# Designing a nanobody against a VapC45 PIN-like domain

The target is a VapC45 PIN-like domain-containing protein from Geminocystaceae.

Target sequence: MSKHHKFKHTYFIDRTLGKSVAKALQNLGVKVELHKNHFPSNSPDIEWLPIVSKKGWVVLTKDTNIGRNILEIKAMAYFKAKVFTLVSADLNNAKMIEIFEQTIEKIDNFATTNTAPFIAKIYKNSTIKLWKNHTKLNKNLKQK

Starting nanobody, numbered sequentially along the chain: EVQLVESGGGLVQAGGSLRLSCVASGIDLGTDILAWYRQPPGNERDWVATIFEDVTQYADSVKGRFTVSRDNAKNTLYLQMNSLEPEDTATYYCWDLEEQIWGQGTLVTVSS

This is the structural model for those sequences.
């Protein structure tokens, strides 16, 4: 019998997270979409990020460089992207699964209540902190 | 009707150069995210380069050799390909990411 799972968003799992994270979230009743099912393996962030944002999908990644490239920043602002990045370079798959399992309800609530575009960081203690809010990202659309 | 039409492909010797053009009709390219892809014979389509406004990004395999640009007055996307290598042999496609449309492709063959 299915349990209550009031998840409001569909989550796009980029290539930096393993398939096992996606499976773990699916087992909790989360709607997930995998990068490999939609894009070539060498597709850059600038290709897929606008497409998934237009679909209303929330991005989950551990790529520490997302949001540092001016092209990506402009695209996130223009397409109103919602991005969560896991902070910590040395986590094995089991730890990543545990963190996402413990955090996904908070992520879903955060994505519902925070104005796009944004980049938020997920920490291994299952806390979420806004890194770049809509004001900070949108100022990049006003450059000369 | 929205269309993208590539041209400028052909046979070139290794070390040579080609400039590809992609002419759009039915849309204004100036605000769209535009990209070049290539499909080597027998392989899947690979990303080459993207342009959005004045900002560009390239696949590592073509950095320093290829330059993407656009001319909004001619509604045309360009790919300047220098220092061509045999592994650059492919059909090259332009893609309008926002409209999600492809051109028909133009074949580039680089001989050794």
């Amino acid at each position: 019998m299915s349990k209550h799972h009031k998840f409001k968003h569909t989550y796009f799992i980029d290539r930096t997270l393993g398939k096992s994270v996606a499976k773990a979230l699916q087992n909790l009743g989360v709607k997930v979409e995998l990068h490999k099912n939609h894009f070539p393996s060498n597709s850059p962030d600038i290709e897929w990020l606008p497409i998934v944002s237009k679909k209303g999908w929330v991005v989950l990644t551990k790529d520490t460089n997302i949001g540092r490239n001016i092209l990506e920043i402009k695209a996130m602002a223009y397409f109103k992207a919602k991005v969560f990045t896991l902070v910590s370079a040395d986590l094995n798959n089991a730890k990543m699964i545990e963190i996402f399992e413990q955090t996904i309800e908070k992520i879903d609530n955060f994505a519902t209540t925070n104005t796009a575009p944004f980049i938020a960081k997920i920490y291994k203690n299952s806390t979420i902190k806004l890194w770049k809010n809509h004001t900070k990202l949108n100022k990049n659309l006003k450059q000369k | 009707e929205v269309q993208l039409v590539e041209s400028g492909g052909g046979l070139v010797q290794a070390g040579g150069s080609l400039r590809l053009s992609c002419v759009a009709s039915g849309i204004d390219l100036g605000t769209d995210i535009l990209a070049w892809y290539r499909q080597p014979p027998g392989n899947e389509r690979d990303w080459v380069a993207t342009i959005f406004e004045d900002v560009t990004q390239y696949a590592d395999s073509v950095k320093g050799r290829f330059t993407v640009s656009r001319d909004n007055a001619k509604n045309t996307l360009y790919l300047q390909m220098n220092s061509l290598e045999p592994e650059d042999t492919a059909t090259y496609y332009c893609w309008d990411l926002e409209e999600q449309i492809w051109g028909q492709g133009t074949l580039v063959t680089v001989s050794s």

Every structure and outcome here is a model's prediction, and none has been checked in the lab.

## Across the three CDR loops

Does the T50K/F52M mutant bind more poorly than the starting nanobody?

Result: Yes, it is predicted to bind more poorly. These CDR2 substitutions add a positive charge and replace an aromatic ring with a flexible chain. Neither design docks convincingly, so contacts cannot explain the decline, and the starting nanobody remains the running best.

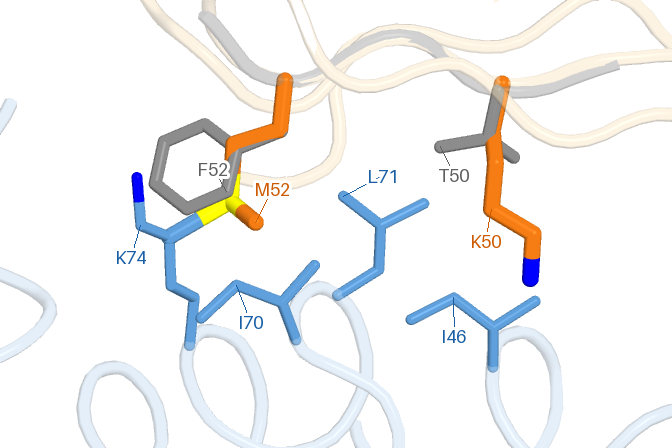
T50K/F52M near target I46, L71 and K74, with the old binder overlaid on the new pose; old side chains are gray, new ones orange and target residues blue. In every panel, a dashed line is a polar contact in that particular model; the text counts only contacts that most of the models share.

What is the binding consequence of T56V/L97K?

Result: Essentially none is predicted. Valine removes a hydroxyl from CDR2 and lysine adds a charge to CDR3, but the model still cannot place the nanobody reliably. Both are dropped.

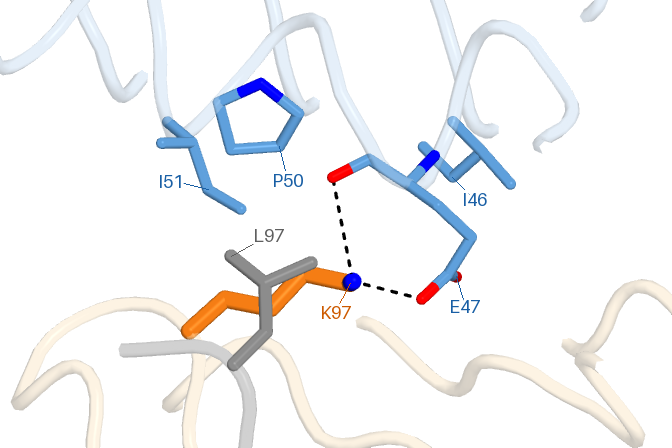
L97K near target I46, E47, P50 and I51.

Does I33M improve affinity?

Result: Yes, predicted affinity improves, and the mutant becomes the running best. A credible pose now appears, with M33 in CDR1 resting against target P50, A75 and F79. Methionine is longer and more flexible than isoleucine, which probably helps it settle among these nonpolar helical residues.

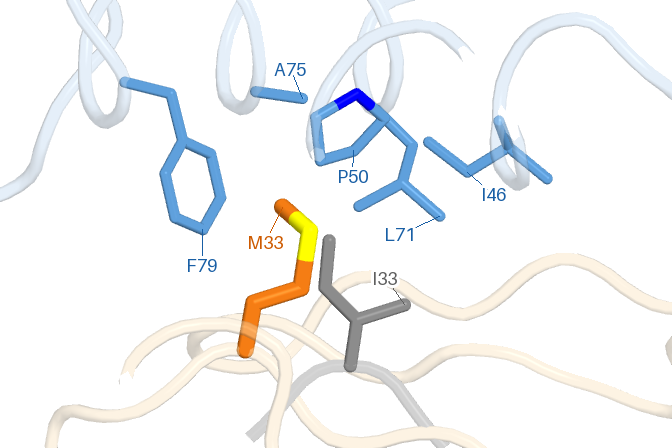
I33M with target I46, P50, L71, A75 and F79.

Does E98I/Q100E reduce affinity?

Result: No, computed affinity rises, and both CDR3 substitutions are kept. Binder E98 forms a salt bridge and a backbone hydrogen bond with target K54 and touches Y78. Isoleucine gives up those bonds but lies against both Y78 and F79, while Q100E turns a simple contact with K54 into a salt bridge. The pair seems to divide the work well, putting hydrocarbon beside the rings and an acid beside the lysine.

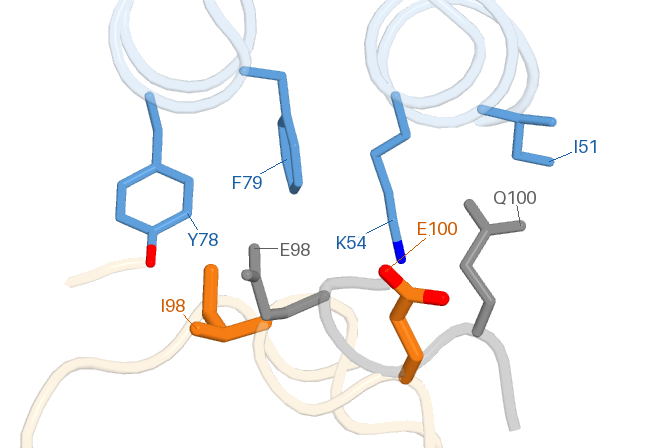
E98I/Q100E with target I51, K54, Y78 and F79.

## CDR2 and the CDR3 flank

Is V55Y/L97R a weaker binder than the running best?

Result: Yes, the model makes it much weaker. In CDR2, tyrosine touches the same target residues as valine (I70, L71 and K74) despite its bulk. In CDR3, arginine gains a salt bridge and a hydrogen bond with target E47 but loses leucine's contact with F79. Elsewhere, new hydrogen bonds form while binder M33, W47 and T50 each lose a nonpolar contact. The polar gains apparently cannot make up for the disturbed packing.

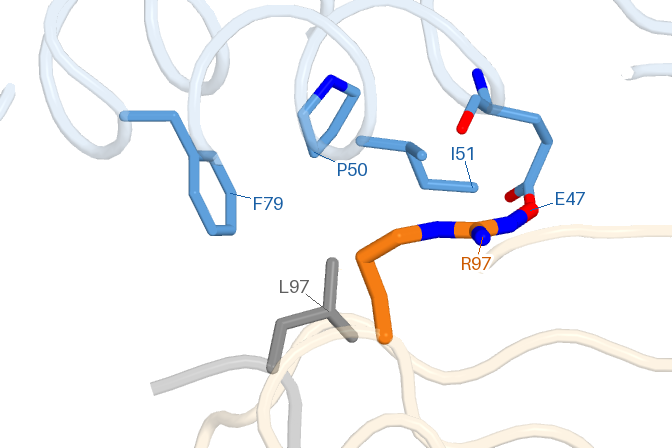
L97R with target E47, P50, I51 and F79.

How does Q57Y affect binding?

Result: Predicted binding falls sharply. Binder Q57 in CDR2 lies against target I46, and with tyrosine there the nanobody no longer has a dependable pose. The rigid ring may not fit where glutamine does.

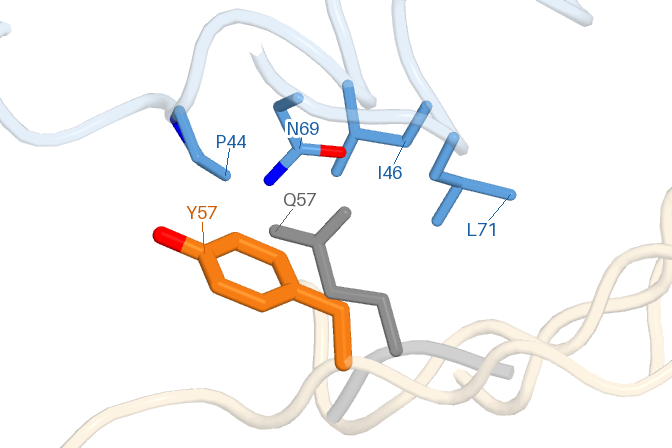
Q57Y near target P44, I46, N69 and L71.

Does T56Y/E100R raise affinity?

Result: No, modelled affinity drops steeply. Binder T56 only grazes target L71, and tyrosine finds no lasting partner. R100 loses the salt bridge to target K54 and brings a positive charge close to target K55. Binder Q57 also leaves I46. The charge reversal is a plausible cause, though the tyrosine may contribute.

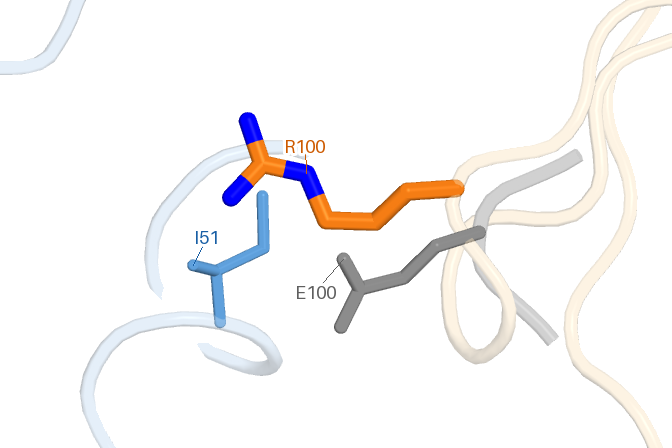
E100R near target I51, with the old binder overlaid on the new pose.

Does D54S/E100L lower affinity?

Result: Yes, it is expected to lower it greatly. Two salt bridges disappear, from binder D54 in CDR2 to target K142 and from binder E100 to target K54. Serine makes no stable contact, while leucine leans on target I51 and K54. The nanobody gains framework hydrogen bonds but loses contacts with target F79, L141 and K142. This suggests that acids help hold both ends of the interface.

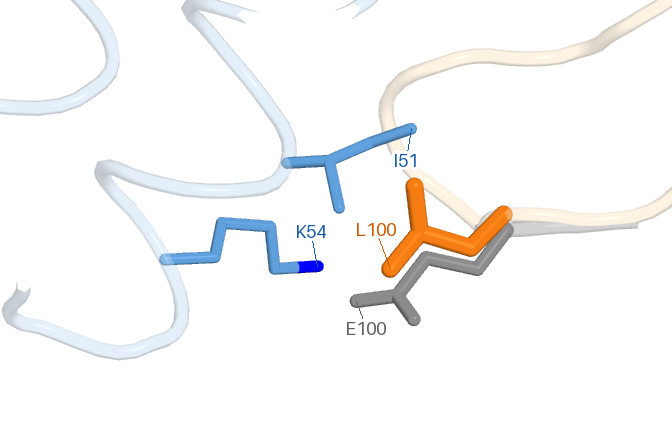
E100L with target I51 and K54, with the old binder overlaid on the new pose.

## The nonpolar surface and its rim

Does M33V/T50I bind less well than the running best?

Result: Yes, far less well in the prediction. Binder M33 touches target I46, A75 and F79, whereas the shorter valine reaches only F79. Isoleucine at binder position 50 keeps threonine's contact with target I46 but loses L71. Both new side chains are hydrophobic, so reach and shape seem to matter as well as greasiness.

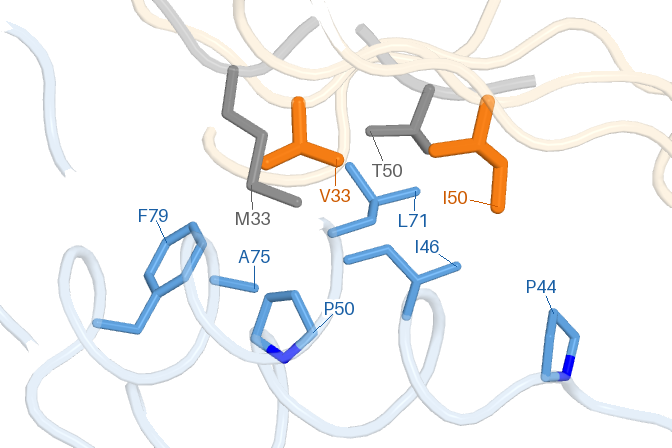
M33V/T50I with target P44, I46, P50, L71, A75 and F79.

What does V55I do to binding?

Result: Predicted binding declines. Isoleucine meets the same target residues as valine, I70, L71 and K74, while binder Q57 loses its contact with I46. One extra carbon may be enough to nudge CDR2 out of place, suggesting little spare room against this helix.

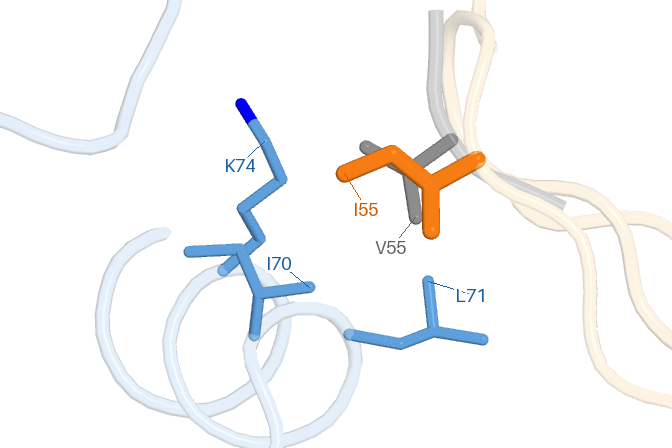
V55I with target I70, L71 and K74.

Is affinity higher with E53D/E100K?

Result: No, it is computed to be far lower. Binder E53 in CDR2 forms a salt bridge with target K74 and a hydrogen bond to the backbone of K142. The mutant shortens that acid and puts a lysine where E100 pairs with target K54. No reliable pose survives, so lost reach and charge repulsion are both only suspects.

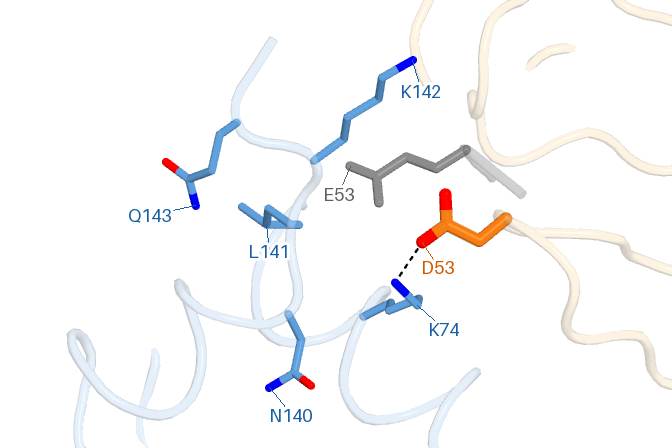
E53D near target K74, N140, L141, K142 and Q143.

Does V55P/Q57K weaken binding?

Result: Yes, severely, according to the model. Binder V55 and Q57 touch the target around L71 and I46, respectively, but the mutant cannot be placed with confidence. Proline may distort CDR2, or lysine may sit badly beside nonpolar I46.

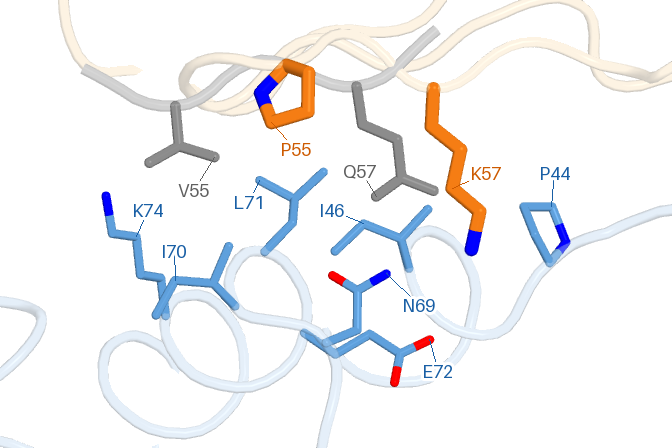
V55P/Q57K near target I46, I70, L71 and K74.

Is I98L a poorer binder than the running best?

Result: No, predicted binding is comparable. Leucine keeps the contact with target Y78, loses F79 and gains a backbone hydrogen bond to K54. The trade appears even, and I98 stays.

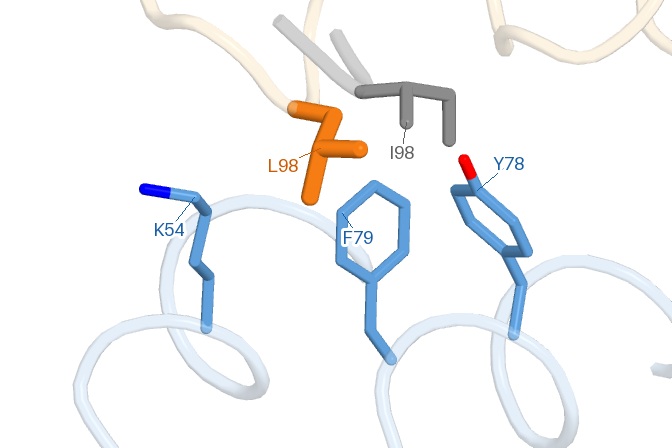
I98L with target K54, Y78 and F79.

## The target helices and the loops around them

How does binding respond to V55A/L97Y?

Result: The model predicts an improvement, and this becomes the running best. Alanine lets go of target I70 but keeps L71 and K74. Tyrosine loses leucine's contact with F79, stays on target P50, and adds hydrogen bonds to the backbone of I46 and, through its own backbone, to K54. Binder Y37 also bonds to target E47, and F52 reaches A75. Less bulk in CDR2 and extra bonds in CDR3 could both help.

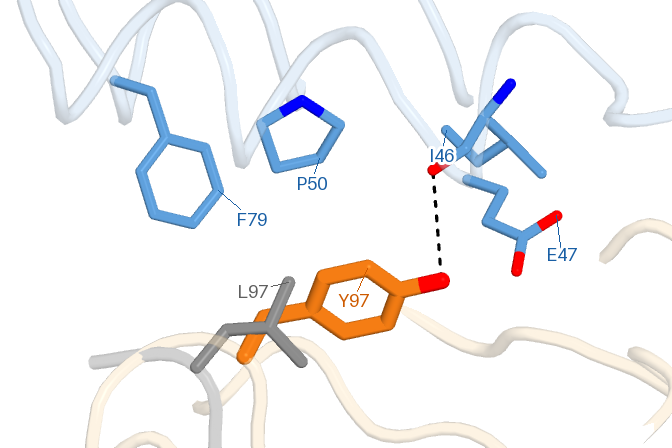
L97Y with target I46, E47, P50 and F79.

Does A55F/T56Y strengthen binding?

Result: No, predicted binding is much weaker. Phenylalanine adds target I70 to alanine's contacts, while tyrosine, like threonine, only brushes L71. Binder F52 shifts from target A75 to L71, and E53 loses its contact with L141. The two rings may displace CDR2, in keeping with the other mutants that enlarge position 55.

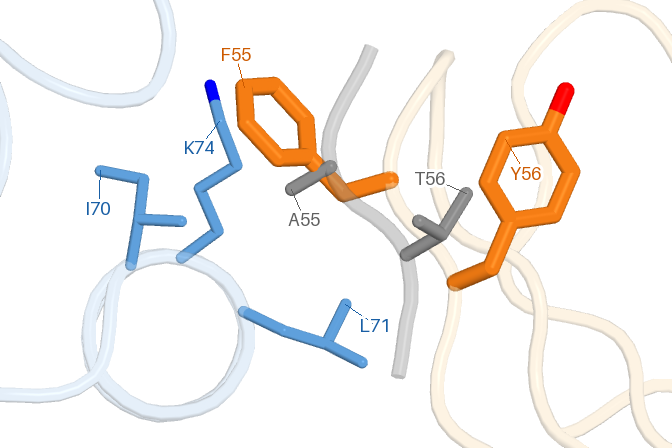
A55F/T56Y with target I70, L71 and K74.

Does E53Q/T56I cost affinity?

Result: No, modelled affinity increases, and both substitutions are carried forward. Glutamine replaces the salt bridge to target K74 with a hydrogen bond and preserves the contacts with L141 and K142, including the backbone bond. I56 still only skims target L71, and binder Q57 leaves I46. The contacts do not explain the gain, but they suggest position 53 can do its job without a charge.

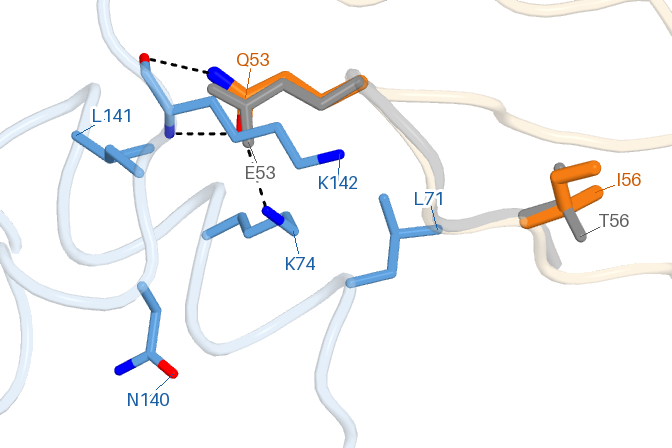
E53Q/T56I with target L71, K74, L141 and K142.

Does Y97L/E100Y bind more weakly than the running best?

Result: Yes, weaker binding is predicted. Leucine stays on target P50 but loses both of Y97's hydrogen bonds, and Y100 touches target K54 without a salt bridge. Binder R45 picks up a salt bridge to target E47 as Y37 loses its bond there, and Q53 slips off L141. The lost CDR3 bonds probably outweigh the new pairing.

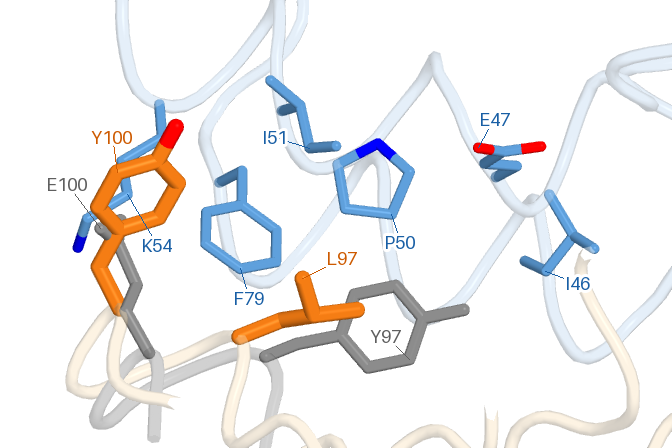
Y97L/E100Y with target I46, E47, P50 and K54.

What effect does L29V have on binding?

Result: Little or none is predicted. Neither leucine nor valine at this CDR1 position makes lasting contact with the target. Binder D54 and Q57 gain contacts with target K142 and I46 to no clear benefit, so L29 stays.

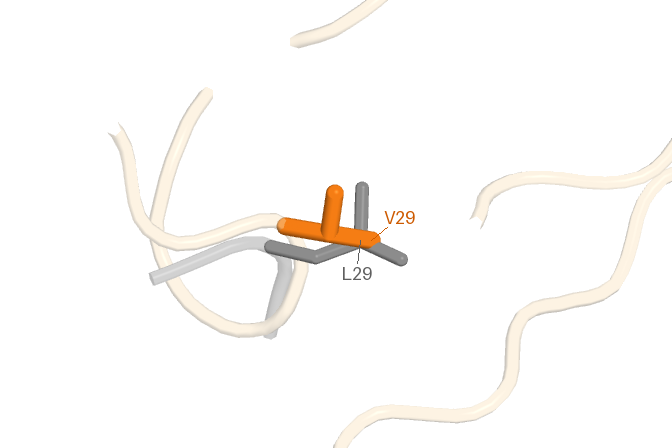
L29V, with no target residue close enough to be drawn.

## What this target wants from a binder

The best design overall carries I33M/E53Q/V55A/T56I/L97Y/E98I/Q100E. It has a confidently modelled interface and is predicted to bind far better than the starting nanobody.

Final sequence: EVQLVESGGGLVQAGGSLRLSCVASGIDLGTDMLAWYRQPPGNERDWVATIFQDAIQYADSVKGRFTVSRDNAKNTLYLQMNSLEPEDTATYYCWDYIEEIWGQGTLVTVSS

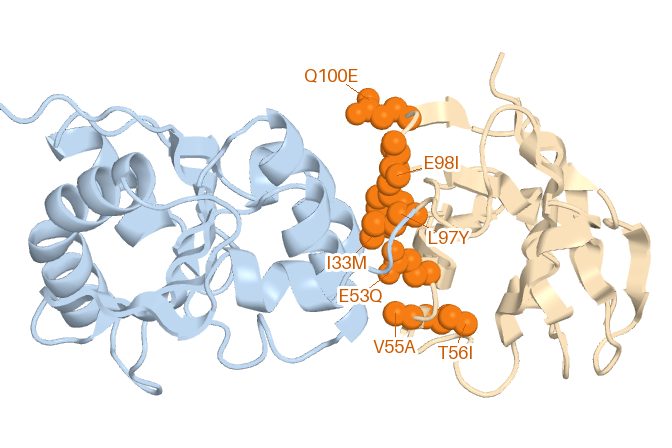
The final complex, with the target pale blue, the binder pale orange and side chains that differ from the start as orange spheres.

The predictions favor well-fitted packing on the target's helices. A long, flexible methionine at binder position 33 spans target I46, P50, A75 and F79. Around it, binder W47 and T50 cover target I46, F52 lies against K74, Y78 and L141, and isoleucine or leucine at 98 meets Y78. Tyrosine at 97 combines packing on target P50 with hydrogen bonding, and framework Y37 bonds to target E47.

At the rim, the predictions favor polar partners for the target's lysines: binder E100 for K54, binder D54 for K74 and K142, and glutamine at 53 reaching those same two. Every mutant that replaces E100 fares worse, although each also carries a second substitution.

In CDR2, the model prefers a small residue at 55, with alanine in the best design. It argues against anything larger than valine there, against tyrosine at 56 or 57, and against a positive charge at 100. New hydrogen bonds elsewhere do not rescue the predicted affinity of mutants that loosen M33's packing and give up other established contacts.